Scientist: The target is an iron-containing redox enzyme family protein from a Bdellovibrionales bacterium, possibly just one domain: MRLNESLTNELKQTTTLIEEINWDAPEVYADWLSQTYHFVRHTTRLLALAAGVASLDQQSYHQQFLYHLKEEYGHEKIALADLKALGLPLRAERPQTQRFYHTTRTLIQSHGPVGLFGYMHFLEALAVHMGPAAYEKVRRTFGSKCGRFLAVHGEEDIKHVEETLKTLADCAEEDMDTILDGLRLAGEQYRSLLAAIIQDYRPKLQAA

The starting antibody Fv is: VH: QVQLVQSGAEVKKPGASVKVSCKASGYTFTLYNISWVRQAPGQGLEWMGVIRIFPGNAYAQKLQGRVTMTTDTSTSTAYMELRSLRSDDTAVYYCARQDGRTPGVWGQGTTVTVSS VL: DIQMTQSPSSLSASVGDRVTITCRASEDIYKLLSWYQQKPGKAPKLLIYAASKLQTGVPSRFSGSGSGTDFTLTISSLQPEDFATYYCQQNVFSYTFGQGTKLEIK

This is the structural model for those sequences.
Amino acid sequence: MRLNESLTNELKQTTTLIEEINWDAPEVYADWLSQTYHFVRHTTRLLALAAGVASLDQQSYHQQFLYHLKEEYGHEKIALADLKALGLPLRAERPQTQRFYHTTRTLIQSHGPVGLFGYMHFLEALAVHMGPAAYEKVRRTFGSKCGRFLAVHGEEDIKHVEETLKTLADCAEEDMDTILDGLRLAGEQYRSLLAAIIQDYRPKLQAA
Amino acid sequence: QVQLVQSGAEVKKPGASVKVSCKASGYTFTLYNISWVRQAPGQGLEWMGVIRIFPGNAYAQKLQGRVTMTTDTSTSTAYMELRSLRSDDTAVYYCARQDGRTPGVWGQGTTVTVSS
Amino acid sequence: DIQMTQSPSSLSASVGDRVTITCRASEDIYKLLSWYQQKPGKAPKLLIYAASKLQTGVPSRFSGSGSGTDFTLTISSLQPEDFATYYCQQNVFSYTFGQGTKLEIK
Repeated sequence: MRLNESLTNELKQTTTLIEEINWDAPEVYADWLSQTYHFVRHTTRLLALAAGVASLDQQSYHQQFLYHLKEEYGHEKIALADLKALGLPLRAERPQTQRFYHTTRTLIQSHGPVGLFGYMHFLEALAVHMGPAAYEKVRRTFGSKCGRFLAVHGEEDIKHVEETLKTLADCAEEDMDTILDGLRLAGEQYRSLLAAIIQDYRPKLQAA
Repeated sequence: QVQLVQSGAEVKKPGASVKVSCKASGYTFTLYNISWVRQAPGQGLEWMGVIRIFPGNAYAQKLQGRVTMTTDTSTSTAYMELRSLRSDDTAVYYCARQDGRTPGVWGQGTTVTVSS
Repeated sequence: DIQMTQSPSSLSASVGDRVTITCRASEDIYKLLSWYQQKPGKAPKLLIYAASKLQTGVPSRFSGSGSGTDFTLTISSLQPEDFATYYCQQNVFSYTFGQGTKLEIK
């Protein structure tokens, strides 16, 4: 109940910024792909860290994160391949991108494996809800080979969303508080990344 | 267990409207899209539309202007309303939960018969 | 809209046969294609998603392949319970179905 309401709130706020992104502009899309590459390559490392710090009493978390890691392995390379198909170079990692995964690393180190759930739950739900429409737009503008990262996300991500809900059904209140804080921070920090991209590519509005 | 239970069969006259309900249980209703698919007697499957948060509902081109799809999150129920019914709207109407992009769990179907 | 064309429209086969059904999209849909089985009087059942991924609980004799515009559903050794109508669906936008392939026992 609390987790689903918090997730819905973060997704709604993030949708507003996704609608502001000019997906038709190749430089904007290239920057988004680049930042996606930069943080997704840390996802398997975060999963490994969370799985590794799980105690023997946290077997369900350990197993879930290992299964997740297997499915996420190599996904950053898809974003890189899309960027190559778009014909634009990899952009430098933004400070907002770095903060996005570093906050979660800190939560895992200070609170154990529950420190990962908010970040992963946010990203996977976002991919499920936003990925299809984003792919449709990118496919029309740049062709299907430029949108493979957006295309491969959905079906497995929704399974992970459901597994997380089941795993957390009986979770202690202080653990749930940690998870909700992580989810809120992930939403805020991802939106901060989107806002930075939007701001950097607004020179057209100034020229008008 | 994930279930979608649809409202019962309907008999309508041409020009009327029909509203089919689809009650969901066993999962978090607000996290999934709902598709509607119909099947005329002896015919194939025809996609009608999808209920989704982003970028909003989409409907089959041939049904634009005649169909409205809504949800009631307090009851975990999706609705499909088809207006200005014609005899060729006679079909079994299915709701389905989209697991990502793909309708993975289907309701039992609702027979709608449009006859003079 | 993206048009989906299945071949053949109908097919007769014996238990134990290898059966192949094809689906062609009018545009490149990458791997965003699903396959369904429908028996008379029943709702469709998802078999394959993302062109080649087997849905949980579906027997391993079912497989899917393809990318781009040309896709194949294969049943490696037909069983009595496999006679049904089979549909493909593209999952990019407007979500159109193929016209169906009716598989009958010879």

Where does it sit?

Colleague: Across helices bearing target Asn4 to Glu19 and His129 to Glu162. All structures and outcomes here are model predictions, not experimental results. Numbering runs sequentially along each chain. Antibody residues are marked heavy or light, and unmarked residues are the target's. Each mutant is compared with the parent, the best design so far.

Scientist: What about heavy Tyr32Leu/Arg101Val? The tyrosine touches Ile158 and hydrogen-bonds to Glu162. The arginine lies against Pro132 and Ala151, bonding to the backbone of Leu150, Ala151 and His153.

Colleague: Predicted binding is reduced. Leucine keeps only Ile158, while valine keeps Pro132 and a main-chain bond to Glu155. Neither side chain can hydrogen-bond, which probably explains the loss.

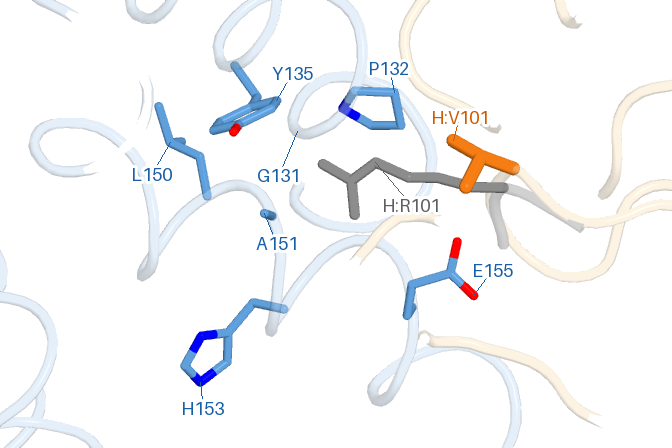
Heavy Arg101Val near target Pro132, Leu150 and His153, with the old side chain gray, the new orange and target residues blue. Each close-up shows one of several predicted models, with close polar atoms joined by dashes; the description keeps to bonds found in a majority of the models.

Scientist: And heavy Arg101Leu with light Leu32Ile/Tyr49Phe? Besides the arginine's contacts, that involves the leucine's with Tyr135 and Ala151, and the tyrosine's bonds to Glu156 and Lys159.

Colleague: The modelled interaction gets much weaker, with no reliable placement of the antibody. Removing polar groups from both chains may be responsible.

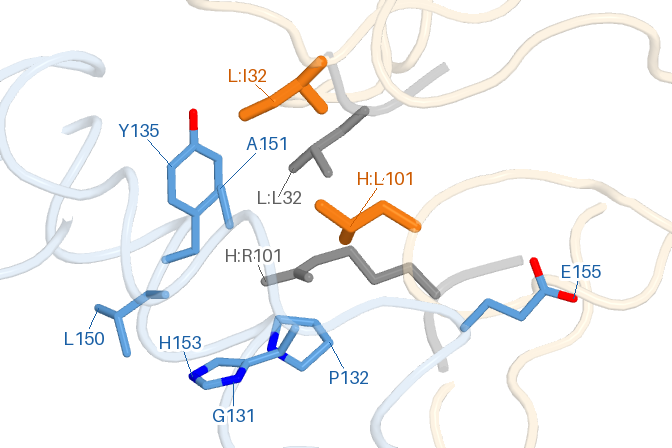
Heavy Arg101Leu and light Leu32Ile near target Tyr135 and Ala151.

Scientist: Heavy Phe54Val/Pro55Phe/Arg101Lys? The phenylalanine covers Thr15, Ile18, Glu19, Met130 and Ala133, the proline touches Ala133, and the arginine holds the backbone around Ala151.

Colleague: This is predicted to weaken binding greatly. The pose is uncertain, but moving the ring along the loop may spoil its fit.

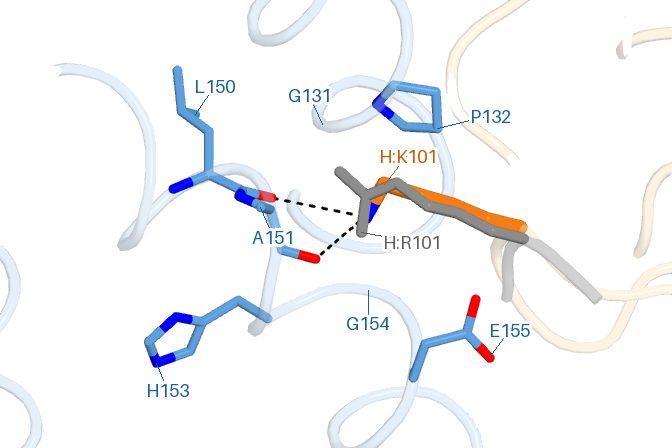
Heavy Arg101Lys near target Leu150, Ala151 and His153.

Scientist: Suppose that same heavy Arg101Lys comes with heavy Asp99Ile, whose aspartate only grazes Glu155 and Ile158?

Colleague: Predicted binding is reduced. Isoleucine packs against Ile158, and lysine forms a salt bridge with Glu136 but drops the bonds around Ala151. Charge alone seems a poor substitute for arginine's branched hydrogen-bonding tip.

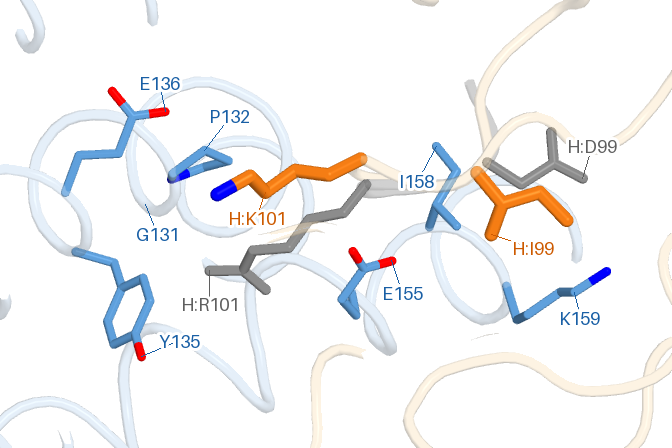
Heavy Asp99Ile/Arg101Lys near target Glu136, Glu155 and Ile158.

Scientist: How about heavy Leu31His/Thr102Ser with light Glu27Met? The leucine touches Leu7 and bonds to His129 through its main chain, the threonine bonds to Glu155, and the glutamate pairs with Arg139.

Colleague: The modelled interaction gets far weaker, and no dependable pose emerges. Methionine cannot form the salt bridge, and polar histidine may suit Leu7 poorly.

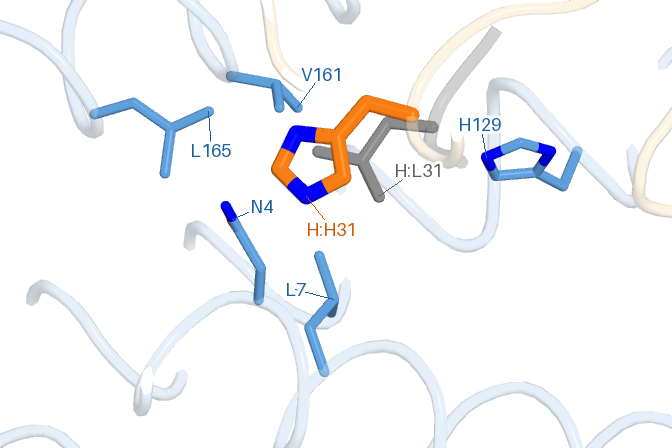
Heavy Leu31His, laid onto the parent's pose, near target Asn4, Leu7 and His129.

Scientist: Heavy Phe54Lys/Arg101Val with light Phe93Tyr? These residues lie by Ile18, Ala151 and Glu136, respectively.

Colleague: Predicted binding is sharply reduced, leaving the arrangement unresolved. Plausibly, losing both the heavy-chain ring and the arginine removes too much support.

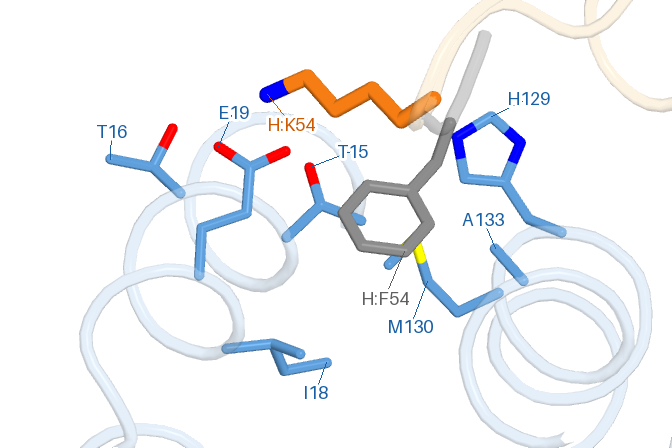
Heavy Phe54Lys near target Thr15, Ile18 and Met130.

Scientist: What of heavy Tyr32Phe/Gly100Ser with light Asp28Gly? The tyrosine bonds to Glu162, the glycine brushes Gly154, Glu155 and Ile158, and the aspartate bonds to Arg139 and Ser144.

Colleague: The combination is predicted to weaken binding. Serine gains a bond to the Val128 backbone, but phenylalanine packs without bonding to Glu162, and the new glycine makes no lasting contact. The losses apparently outweigh the gain.

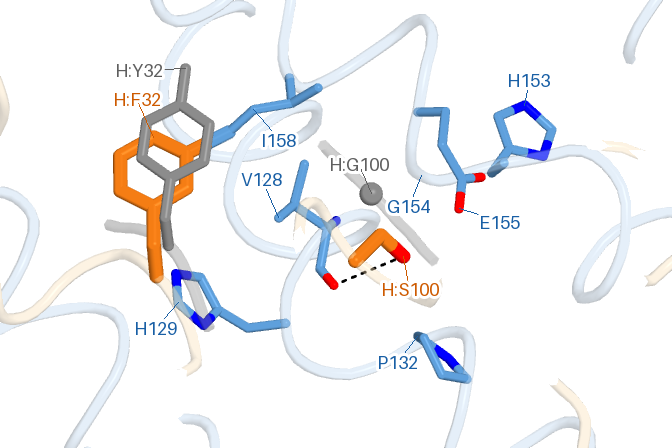
Heavy Tyr32Phe/Gly100Ser near target Val128, Gly154 and Ile158.

Scientist: Heavy Arg101Tyr with light Asp28His/Phe93Lys? Their original partners include Ala151, Ser144 and Glu136, in that order.

Colleague: The modelled interaction gets much weaker, without a trustworthy pose. A rigid tyrosine probably cannot reproduce arginine's bonds, though the other replacements may contribute.

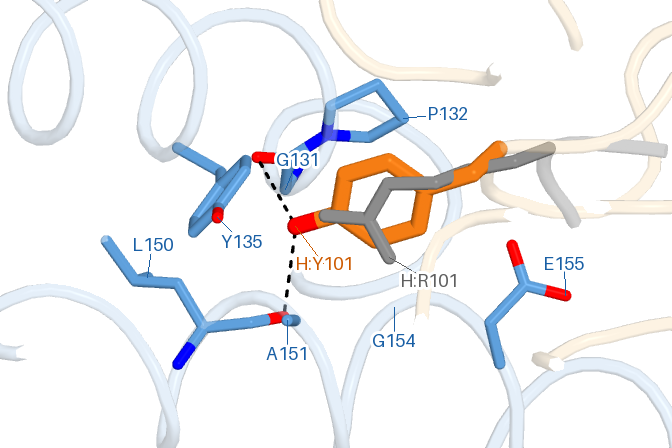
Heavy Arg101Tyr near target Pro132, Leu150 and Ala151.

Scientist: And heavy Leu31Arg with light Tyr49Phe, changing the residue against Leu7 and the one bonded to Glu156 and Lys159?

Colleague: Predicted binding is reduced. Arginine touches Asn4 but loses Leu7 and His129, while phenylalanine merely rests against Lys159. Light Asp28 also loses its bonds. A charged side chain likely fits badly beside hydrophobic Leu7.

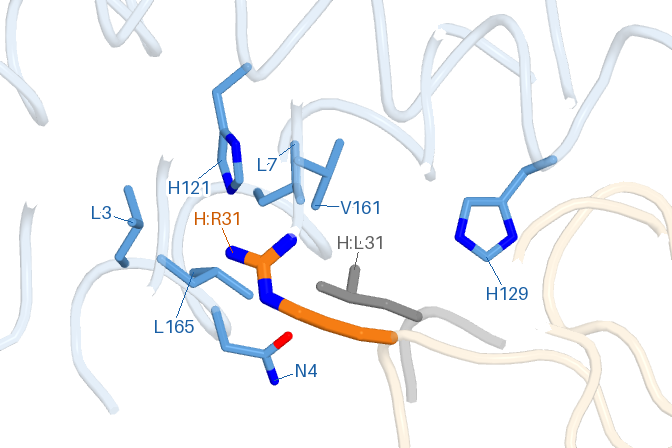
Heavy Leu31Arg near target Asn4, Leu7 and His129.

Scientist: Heavy Tyr32Asn/Arg97Ser with light Phe93Leu? The tyrosine meets Ile158 and Glu162, the arginine has no stable partner, and the phenylalanine meets Glu136.

Colleague: That is predicted to weaken binding substantially. Leucine retains Glu136 and serine stays uninvolved, but asparagine only skims His129, and heavy Thr102 loses its Glu155 bond. Asparagine may be too short to fill the tyrosine's place.

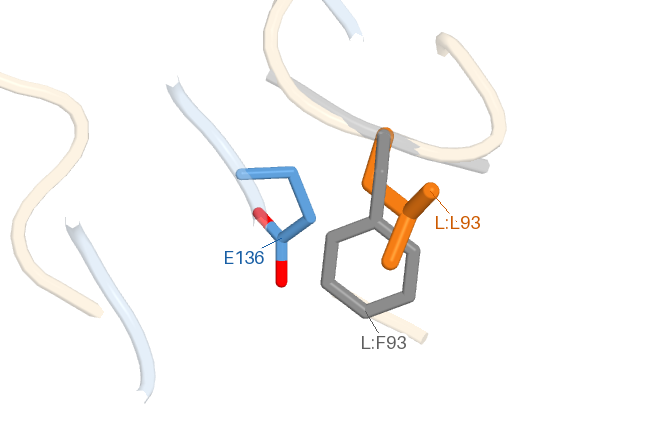
Light Phe93Leu beside target Glu136.

Scientist: What happens with heavy Tyr27Trp/Phe54Gly? The tyrosine hardly reaches Glu162, while the phenylalanine spans the patch around Ile18.

Colleague: Predicted binding is greatly reduced. Neither new residue holds a contact, and heavy Pro55 loses Ala133. Stripping the ring from that patch is the likelier cause.

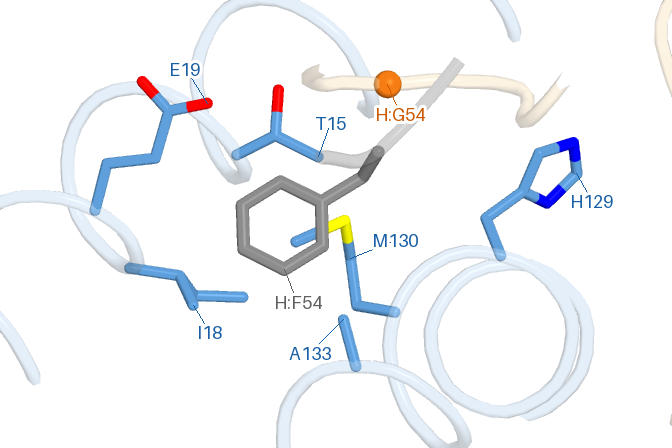
Heavy Phe54Gly near target Thr15, Ile18 and Ala133.

Scientist: Heavy Leu31Met with light Tyr30Phe? The leucine contacts Leu7 and His129, and the tyrosine lies on Arg148, Ala151 and Val152.

Colleague: The modelled interaction gets stronger, so this becomes the parent. Methionine touches Asn4 and Leu7, and phenylalanine adds Tyr135 to the old ring's contacts. Broader packing may be the reason, outweighing the loss of light Asp28's bonds.

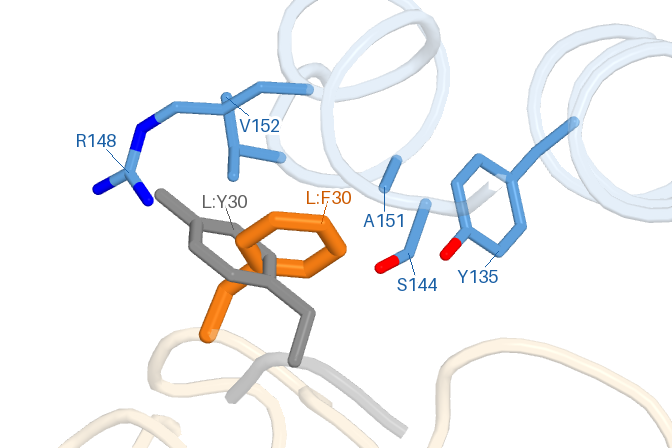
Light Tyr30Phe near target Tyr135, Arg148, Ala151 and Val152.

Scientist: Then heavy Thr28Ala/Met31Leu with light Leu32Val? The threonine bonds to Asn4, the methionine touches Asn4 and Leu7, and the leucine touches Ala151.

Colleague: Predicted binding is improved, and this mutant is carried forward. Alanine gives up the Asn4 bond, but the restored leucine keeps methionine's contacts and regains His129. Valine shifts to Val152, light Phe30 reaches Ser144, and heavy Thr30 bonds to Thr8. Smaller side chains may let the loops settle more snugly.

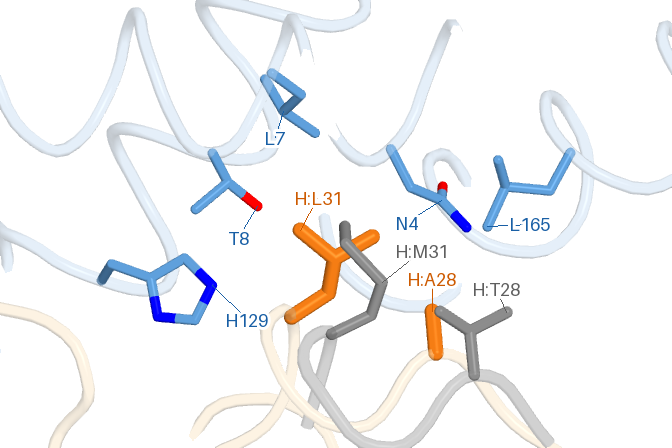
Heavy Thr28Ala/Met31Leu near target Asn4, Leu7 and His129.

Scientist: Light Phe30Tyr/Val92Ala? The ring now touches Tyr135, Ser144, Arg148, Ala151 and Val152, and the valine touches Tyr135.

Colleague: The pair is predicted to weaken binding. Alanine still reaches Tyr135, but tyrosine keeps only Arg148 and Ala151. Its hydroxyl may hinder close packing, consistent with the earlier opposite replacement, though neither comes alone.

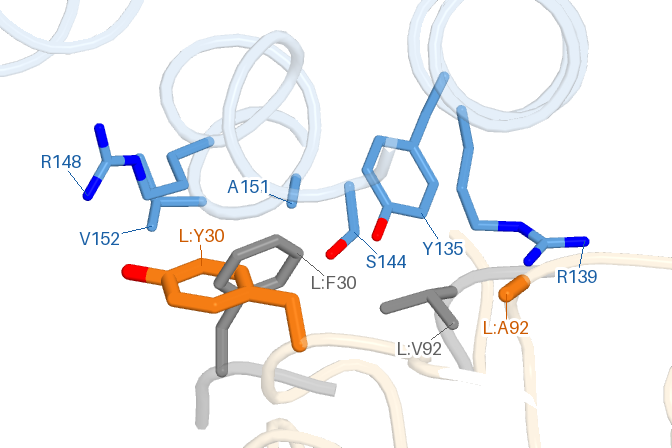
Light Phe30Tyr/Val92Ala near target Tyr135, Ala151 and Val152.

Scientist: Heavy Leu31Ile/Arg52Glu with light Phe93Ile? The leucine packs against Asn4 and Leu7, the arginine grazes Ala133, and the phenylalanine covers Tyr135, Glu136 and Arg139.

Colleague: The modelled interaction gets far weaker. The heavy-chain isoleucine keeps only the main-chain bond to His129, the light-chain one loses Tyr135, and glutamate just brushes Pro132. Branching close to the backbone may spoil the Leu7 fit, and Glu136 may repel the new acid.

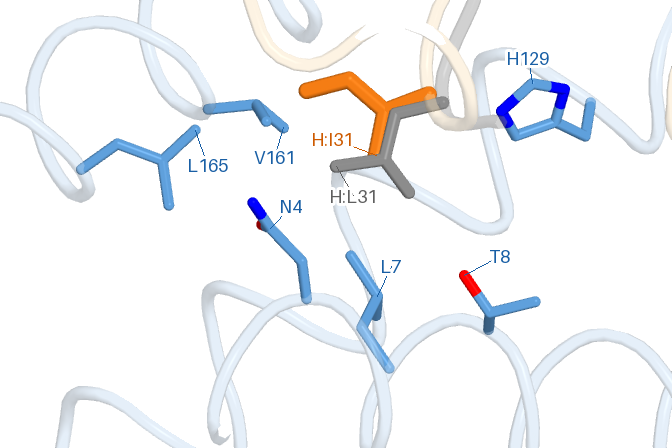
Heavy Leu31Ile near target Asn4, Leu7 and His129.

Scientist: How about heavy Ala28Thr with light Phe93Val? The alanine scarcely meets Asn4, and the ring lies across Tyr135, Glu136 and Arg139.

Colleague: Predicted binding is essentially unchanged, so the parent stays. Threonine regains the Asn4 bond, heavy Thr30 loses its Thr8 bond, and valine keeps Glu136 and Arg139. Either these changes offset each other or they matter little.

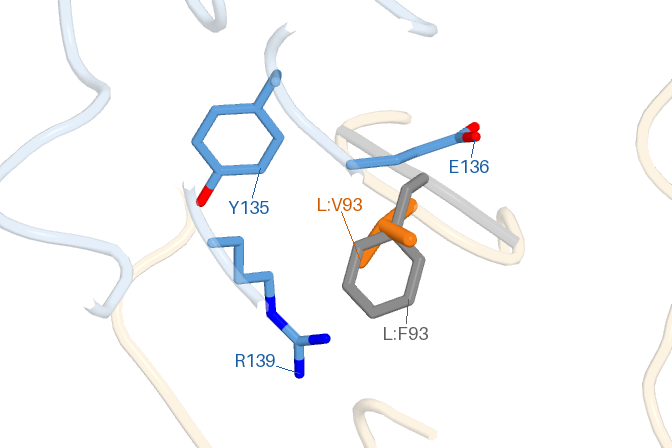
Light Phe93Val near target Tyr135, Glu136 and Arg139.

Scientist: And heavy Thr30Glu/Pro55Thr with light Ser94Gly? The threonine bonds to Thr8, the proline touches Glu19 and Ala133, and the serine has no regular contact.

Colleague: These are predicted to strengthen binding and are kept. Their own contacts don't explain it: glutamate only skims Asn4 and Thr8, threonine keeps Ala133, and glycine stays clear. The benefit may be indirect, since heavy Asp99 gains a salt bridge with Lys159 and heavy Arg101 a main-chain bond to Glu155.

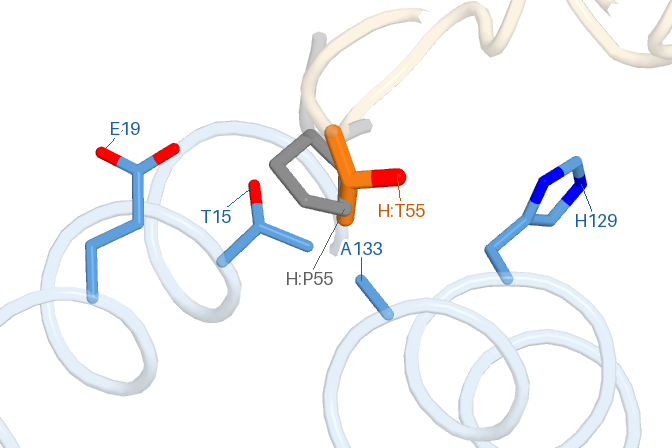
Heavy Pro55Thr near target Glu19 and Ala133.

Scientist: Which design comes out best?

Colleague: That last mutant, with a confidently modelled interface and much stronger predicted binding than the start. It carries heavy Thr28Ala/Thr30Glu/Pro55Thr and light Tyr30Phe/Leu32Val/Ser94Gly: VH: QVQLVQSGAEVKKPGASVKVSCKASGYAFELYNISWVRQAPGQGLEWMGVIRIFTGNAYAQKLQGRVTMTTDTSTSTAYMELRSLRSDDTAVYYCARQDGRTPGVWGQGTTVTVSS VL: DIQMTQSPSSLSASVGDRVTITCRASEDIFKVLSWYQQKPGKAPKLLIYAASKLQTGVPSRFSGSGSGTDFTLTISSLQPEDFATYYCQQNVFGYTFGQGTKLEIK

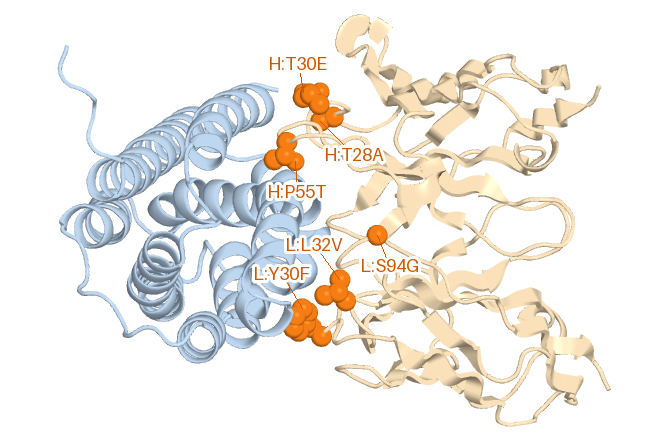
The final complex, with the target pale blue, the binder pale orange and side chains differing from the start as orange spheres.

Scientist: So what does this target want?

Colleague: Replacements always come in groups, so individual preferences are inferences. The predictions favor arginine at heavy 101, bonding to the Leu150 and Ala151 backbone, and phenylalanine at heavy 54, which ends up against Thr8, Leu11, Lys12, Thr15 and His129. Every mutant replacing either has weaker predicted binding.

They also favor leucine or methionine at heavy 31 beside Leu7, and phenylalanine at light 30 against Tyr135, Ala151 and Val152, with valine at light 32 alongside. Light 93 appears to tolerate valine as well as phenylalanine. Complementary charges surround this packing: heavy Arg52, Arg97 and Asp99 pair with Glu136, Glu162 and Lys159, and light Glu27, Asp28 and Lys31 with Arg139, Arg148 and Glu156.

The predictions argue against histidine, arginine or isoleucine at heavy 31, against reversing the charge at heavy 52, and, more tentatively, against giving up the tyrosines at heavy 32 and light 49.